The surface this nanobody covers is a patch of helices and connecting loops, where hydrophobic side chains lie among acidic ones. It belongs to a HigA family addiction module antitoxin from Rosenbergiella epipactidis.

Target sequence: MSVMRNTPHPGRYIEEERAYLDISVQELANALGVPTIEITQLIEERISLTPDMARRLANVIGSTPEMWMRLNHSHRSKRT

Starting nanobody: QVQLVESGGGSVQAGGSLRLSCAASGKTVSDLNWGWFRQAPGKEREGVAALLPVINKGYYADSVKGRFTVSLDNAKNTVYLQMNSLKPEDTALYYCAAQSGTTRALFNTDAYDYWGQGTQVTVSA

Computed backbone of the complex, before any changes:
């Protein structure tokens, strides 16, 4: 059973932090060590977050890789 | 365990410059987020500057923008606060502080896990 929630995609949180830090998408991508297009696609909610990106986000923005991945599975968890 | 030791304080006339150092041990300076705080007699400790090494960006309180600059030196495992155009109101005990894992609350003392003992800066008119 899927449970639908209005939980924001991790891209929303990424964009909020980028704005708080007053840096460009390119500056954020450089700090994360990834191509700018990957950040743009996450912010535009076109792709899902990978475990590697979750670790990078935790290192640069904060929180934990586990929390970032939880946001990615946002509407429900079938994990046991 | 992380230990922080400030140095470089002293007395200077208004308009002068000082460079504060924060030597860190126990962790690499680029793995932490940094704050410089100051406390004048009778006042609460206030944030002055912050440094997020992974994005290589410094943040400053309005009262010091354009006069103070934060930086780090990985080889010496040291964080710096360059203070230019000093004013008598900059007189205070200056502390470096470090935190892990958060980019918010940069000037909130409660967000910082590690603190130095402080170094005195006195600016005479």
């Amino acid at each position: 059973m899927s449970v639908m929630r209005n939980t924001p995609h991790p891209g929303r949180y990424i964009e909020e932090e980028r704005a708080y830090l007053d840096i460009s998408v390119q500056e954020l991508a450089n700090a994360l060590g990834v191509p700018t297009i990957e950040i743009t696609q996450l912010i535009e909610e076109r792709i899902s977050l990978t475990p590697d990106m979750a670790r990078r986000l935790a290192n640069v923005i904060g929180s934990t890789p586990e929390m970032w991945m939880r946001l990615n599975h946002s509407h429900r968890s079938k994990r046991t | 365990q992380v230990q922080l030791v400030e140095s470089g304080g002293g007395s200077v006339q208004a308009g002068g410059s000082l460079r504060l150092s924060c030597a860190a041990s126990g962790k690499t300076v680029s793995d932490l987020n940094w704050g410089w705080f100051r406390q004048a007699p009778g006042k609460e400790r206030e944030g002055v500057a912050a440094l997020l090494p992974v994005i290589n960006k410094g943040y400053y309180a309005d009262s010091v923008k354009g006069r103070f600059t934060v930086s780090l030196d990985n080889a010496k495992n040291t964080v710096y606060l360059q203070m230019n155009s000093l004013k008598p109101e900059d007189t205070a005990l200056y502390y470096c502080a470090a935190q892990s894992g958060t980019t918010r609350a940069l000037f909130n003392t409660d967000a910082y896990d590690y603190w130095g003992q402080g170094t005195q800066v006195t600016v005479s008119a």

Every structure and binding outcome here comes from computation, not experiment. Residues are numbered sequentially along each chain, without an antibody numbering scheme. The starting design has no reliable placement on the target, and each trial is built on, and compared with, the best design so far.

Problem: Would Y59M, in the binder's CDR2, hurt how it sticks to the target?

Solution: Yes, it's predicted to hurt. Methionine gives up tyrosine's ring and hydroxyl, but neither version docks reliably, so contacts cannot explain the drop.

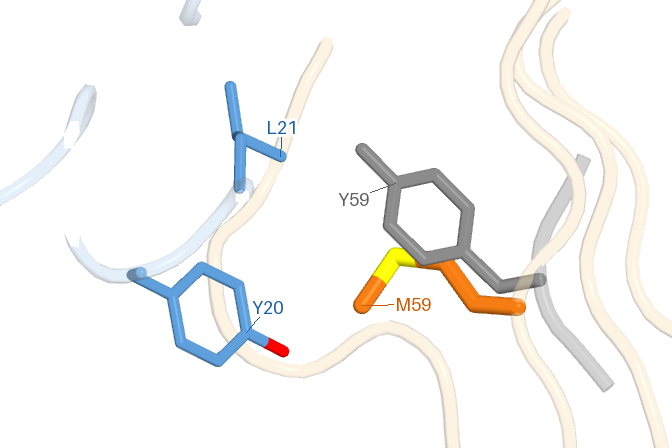
Y59M near target Y20 and L21, with the old side chain gray, the new one orange and the target's residues blue. Here and below, any dashes link polar atoms that lie close in one sampled model; some don't hold up in repeat predictions, and the text doesn't count them.

Problem: Can T103I, in CDR3, be regarded as beneficial?

Solution: No, it is predicted to be detrimental. Isoleucine offers more hydrophobic surface than threonine, yet the binder's position remains uncertain.

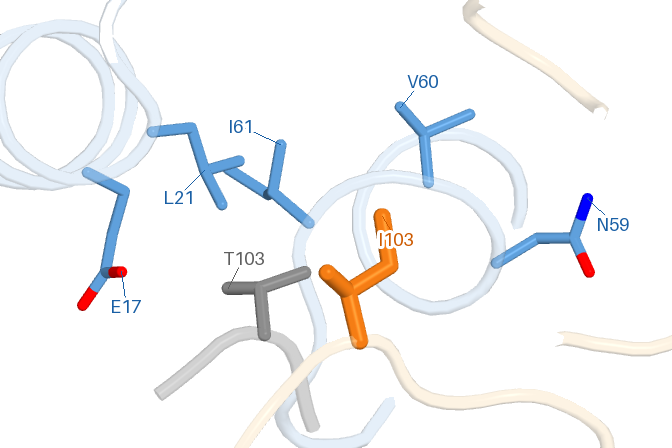
T103I with target E17, L21, N59, V60 and I61.

Problem: Is T102G, also in CDR3, likely to hurt the interaction?

Solution: No, predicted binding stays about the same. Removing the side chain brings no settled pose, and the starting design stays in place.

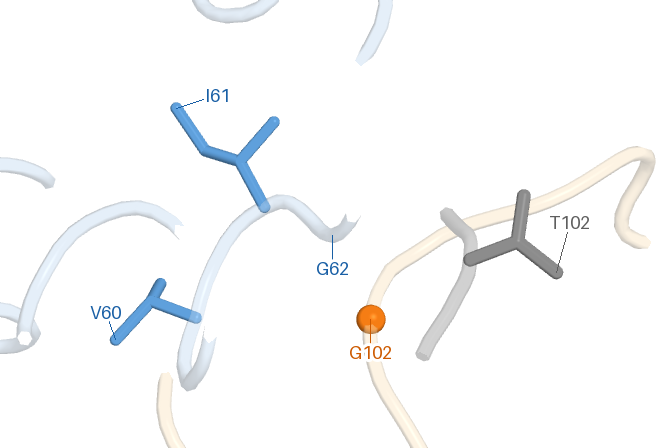
T102G with target V60, I61 and G62.

Problem: What is the binding outcome of K57R and Y59S in CDR2, with R104L in CDR3?

Solution: Impaired binding is predicted. With three changes and no trustworthy pose on either side, the cause is unclear.

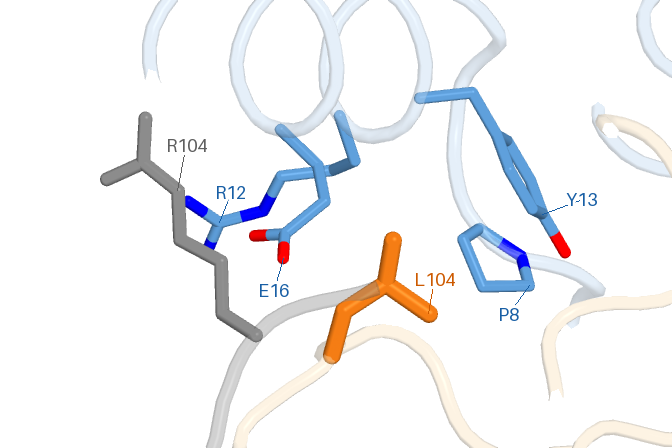
R104L with target P8, R12, Y13 and E16, the old binder laid onto the new pose.

Problem: Would the CDR3 mutations G101H, R104M and A105E hurt binding?

Solution: No, they are predicted to help greatly, and all three carry forward. A defined pose appears, in which binder M104 rests against target E17, Y20, L21 and I61, while its backbone hydrogen-bonds to Y20. A flexible, uncharged side chain plausibly suits this largely hydrophobic spot. Binder H101 and E105 make no lasting target contact, but they may shape the loop, so methionine cannot take sole credit.

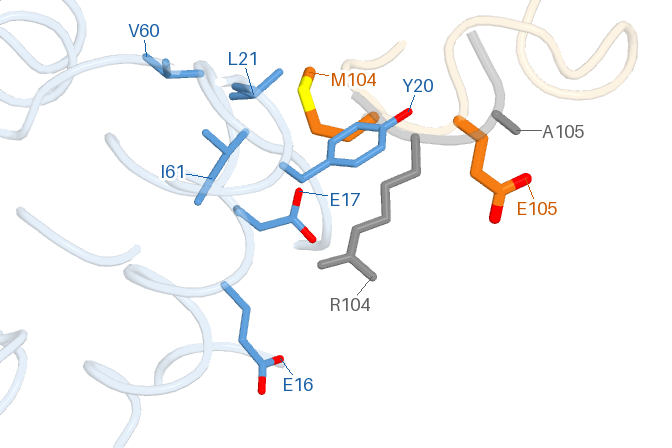
R104M and A105E with target E16, E17, Y20, L21, V60 and I61.

Problem: Are T102P, M104V and T109V, all in CDR3, beneficial?

Solution: No, predicted binding is far worse, and the pose dissolves. Binder T102 had hydrogen-bonded to the backbone of target N59 and lain along N59 through G62. Proline restricts the loop and cannot donate a hydrogen bond, while valine lacks the reach of M104. Either could matter, and an effect at 109, which had no persistent contact, cannot be excluded.

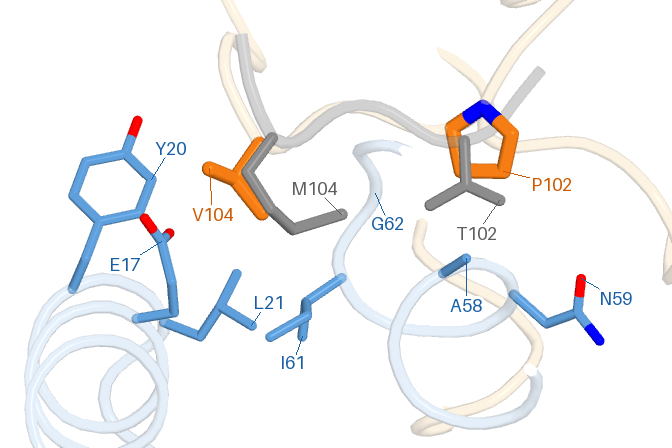
M104V and T102P with target E17, Y20, L21, A58, N59, I61 and G62.

Problem: Is I55F, in CDR2, likely to hurt the interaction?

Solution: No, it is predicted to help, and it joins the best design so far. Isoleucine touched target I23 and V60; phenylalanine keeps those and also reaches L21, L28 and A31. The larger ring seems to fill this hydrophobic patch more completely. Nearby, binder K57 trades a hydrogen bond to the backbone of target D22 for close packing against that residue.

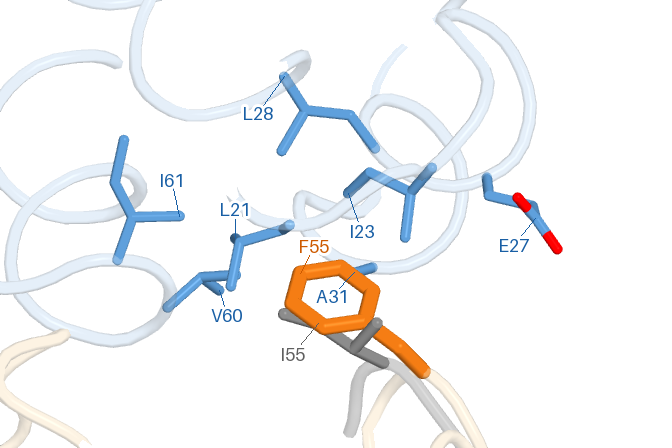
I55F with target L21, I23, E27, L28, A31, V60 and I61.

Problem: How does binding fare with K57R alone?

Solution: It is predicted to suffer badly. Binder K57 lay against target D22 and formed a salt bridge with it, whereas the arginine variant has no dependable pose. Both residues are positive, so the broader tip of arginine may fit less well here.

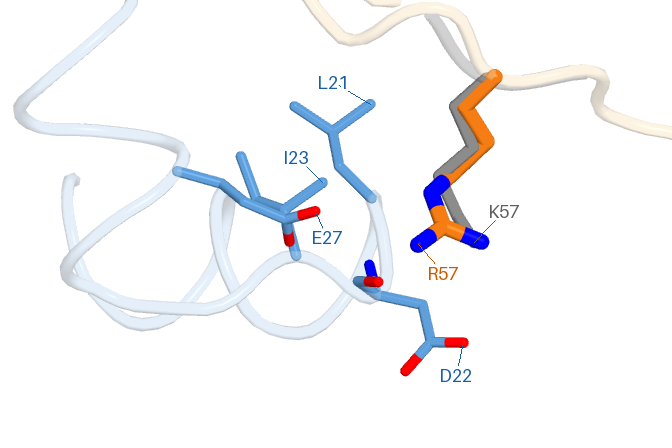
K57R with target L21, D22, I23 and E27, the variant laid onto the earlier design's pose.

Problem: Would F55Y, K57R and T103L together hurt binding?

Solution: Yes, they are predicted to hurt, although a pose survives. Binder Y55 loses target V60. Binder R57 moves its salt bridge from target D22 to E27, touches I23 and hydrogen-bonds to the D22 backbone, so arginine can be accommodated in this combination.

Binder L103 meets target I61, G62 and S63, where threonine only grazed G62. Binder L52 gains target L21, and H101 takes over the hydrogen bond to target N59 as T102 lets go of N59 and I61. New contacts evidently need not add up to a better design.

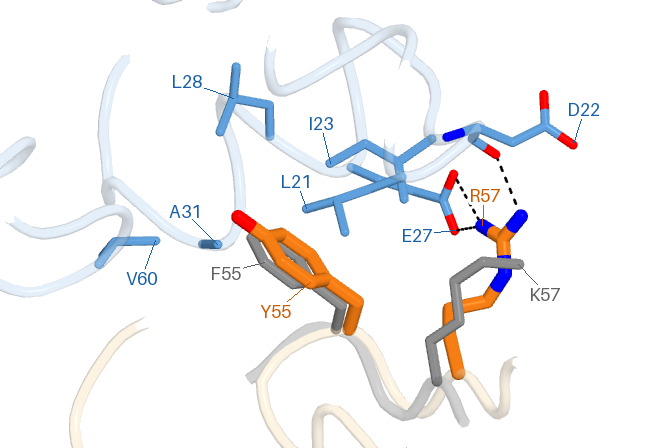
F55Y and K57R with target L21, D22, I23, E27, L28, A31 and V60.

Problem: Can Y59W in CDR2 and L106D in CDR3 be counted as beneficial?

Solution: No, they are predicted to be very detrimental, leaving no reliable pose. Binder Y59 had leaned on target L21 and hydrogen-bonded to its backbone, an arrangement that tryptophan may not reproduce. Aspartate puts a charge where binder L106 brushed target Y20 and L21. Either change could be responsible.

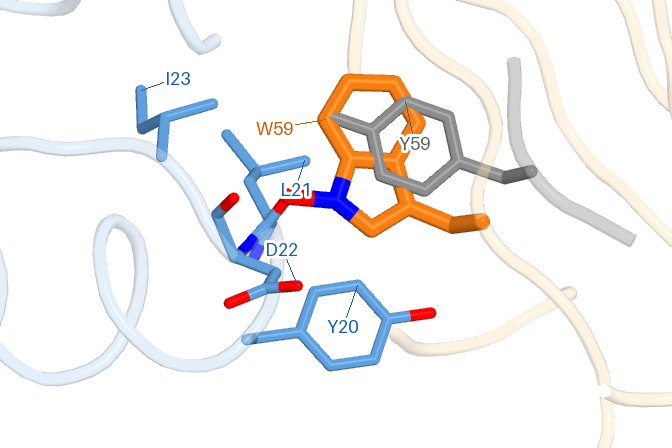
Y59W with target Y20, L21, D22 and I23.

Problem: Are T102G and T103V likely to hurt the interaction?

Solution: No, they should help, according to the prediction, and both carry forward. Binder T102 had touched target N59, I61 and G62 and hydrogen-bonded to the N59 backbone. Glycine instead bonds backbone to backbone with target A58 and N59, perhaps because it lets the loop come closer. Binder V103 only skims target E17, I61 and G62.

The interface shifts too. Binder L52 gains target L21, and the L106 backbone bonds to target Y20. Binder M104 reaches target W68 but leaves L21 and I61, and F55 also leaves L21. T102G made little difference in the starting design, so its value may depend on the established pose or on V103.

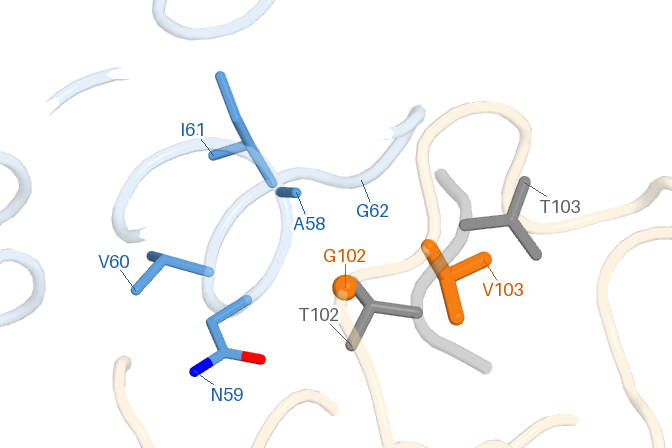
T102G and T103V with target A58, N59, V60, I61 and G62.

Problem: What is the binding outcome of G102M and F107M in CDR3?

Solution: Severely impaired binding is predicted. Binder M102 touches target V60, I61 and G62, but the backbone bonds to A58 and N59 disappear, as though the side chain holds the loop away. Binder M107 loses phenylalanine's light touch on target Y20. The recently gained contacts of binder L52, M104 and L106 go too, though the two mutations cannot be judged separately.

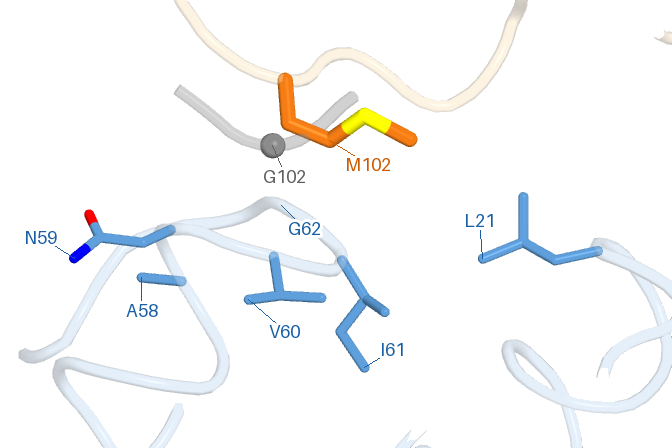
G102M with target L21, A58, N59, V60, I61 and G62.

Problem: Would K57L and M104R hurt how the binder sticks?

Solution: Yes, they are predicted to hurt a great deal, and the placement becomes uncertain. Leucine cannot form the salt bridge to target D22. Arginine returns a charge to where binder M104 lay against target E17 and W68, and the acidic E17 is apparently not enough to rescue this pair.

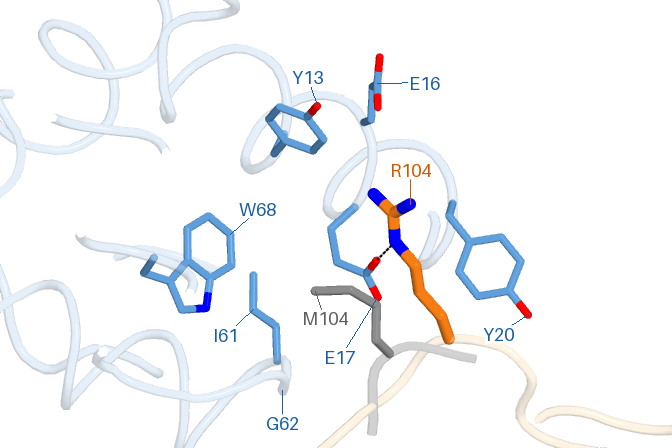
M104R with target Y13, E16, E17, Y20, I61, G62 and W68.

Problem: Are F55V, Y59V and G102R beneficial for engaging the target?

Solution: No, predicted binding falls sharply and no clear pose remains. The valines remove the rings that covered the target's hydrophobic patch and L21, along with the hydroxyl of binder Y59. Arginine adds bulk where glycine met the backbone of target A58 and N59. All three are plausible contributors.

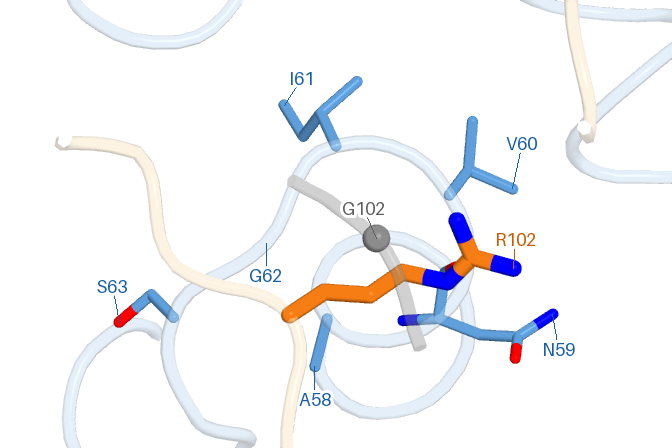
G102R with target A58, N59, V60, I61, G62 and S63.

Problem: Are F55Y, G102N and M104I likely to hurt the interaction?

Solution: Yes, a large loss is predicted. Binder Y55 gains target L21 but loses L28. Binder N102 gives up glycine's backbone bonds and only grazes target A58, G62 and S63, while I104 touches target I61 in place of E17 and W68. Even these modest changes in chemistry seem, together, to spoil the fit.

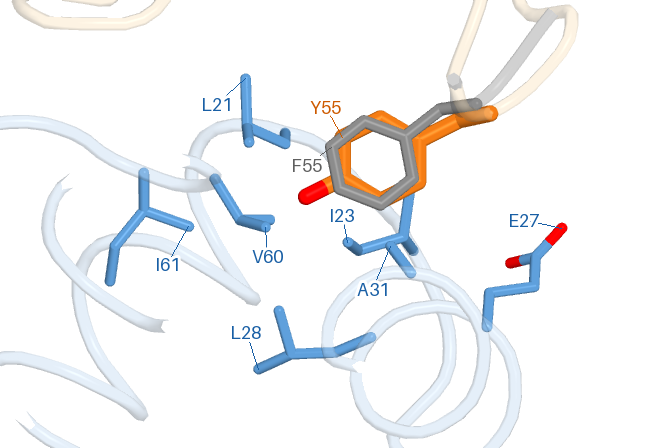
F55Y with target L21, I23, E27, L28, A31, V60 and I61.

Problem: How does binding fare with L106V?

Solution: It is predicted to be essentially unchanged, so leucine stays. Valine loses target L21 but keeps the contact with Y20 and the backbone hydrogen bond to it, which may be what matters most here. Binder M104 shifts from target W68 to G62 and S63 with no apparent net cost.

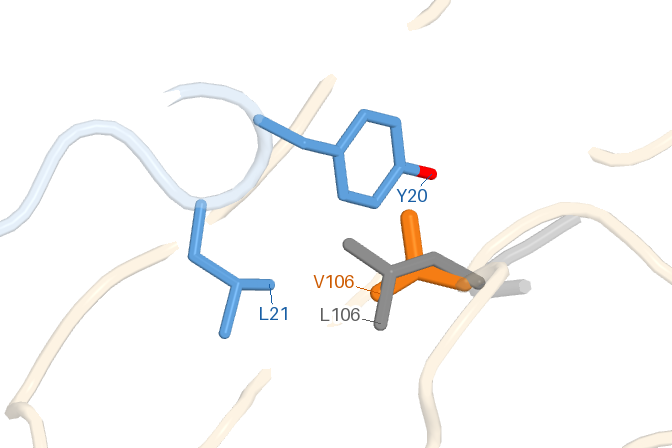
L106V with target Y20 and L21.

The best design overall comes from the T102G and T103V trial, and also carries I55F, G101H, R104M and A105E. Its predicted binding is far better than that of the start, and its interface is modelled with confidence.

Final sequence: QVQLVESGGGSVQAGGSLRLSCAASGKTVSDLNWGWFRQAPGKEREGVAALLPVFNKGYYADSVKGRFTVSLDNAKNTVYLQMNSLKPEDTALYYCAAQSHGVMELFNTDAYDYWGQGTQVTVSA

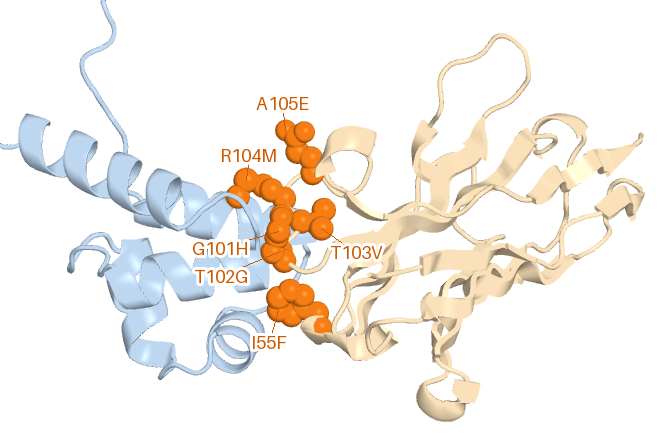
The final complex, with the target pale blue, the binder pale orange and the side chains that differ from the start as orange spheres.

For this target, the predictions favor hydrophobic coverage bordered by well-placed polar bonds. In CDR2, that means phenylalanine at binder position 55 against target I23, L28, A31 and V60, supported by binder L52 on target L21 and binder V54 on target A31. They favor lysine at 57 for the salt bridge to target D22, and tyrosine at 59 to cover target L21 and bond to its backbone.

In CDR3, they favor glycine at 102, alongside valine at 103, for backbone pairing with target A58 and N59. Flexible, uncharged methionine suits 104, beside target E17 and W68. At 106, either leucine or valine serves, with the backbone bonded to target Y20.

The clearest thing to avoid is arginine at 57, which is predicted to hurt on its own. Replacing G102 with a larger residue, putting a branched or charged one at 104, placing aspartate at 106 and exchanging the rings at 55 or 59 also look unfavorable, though that evidence comes mostly from combined mutations.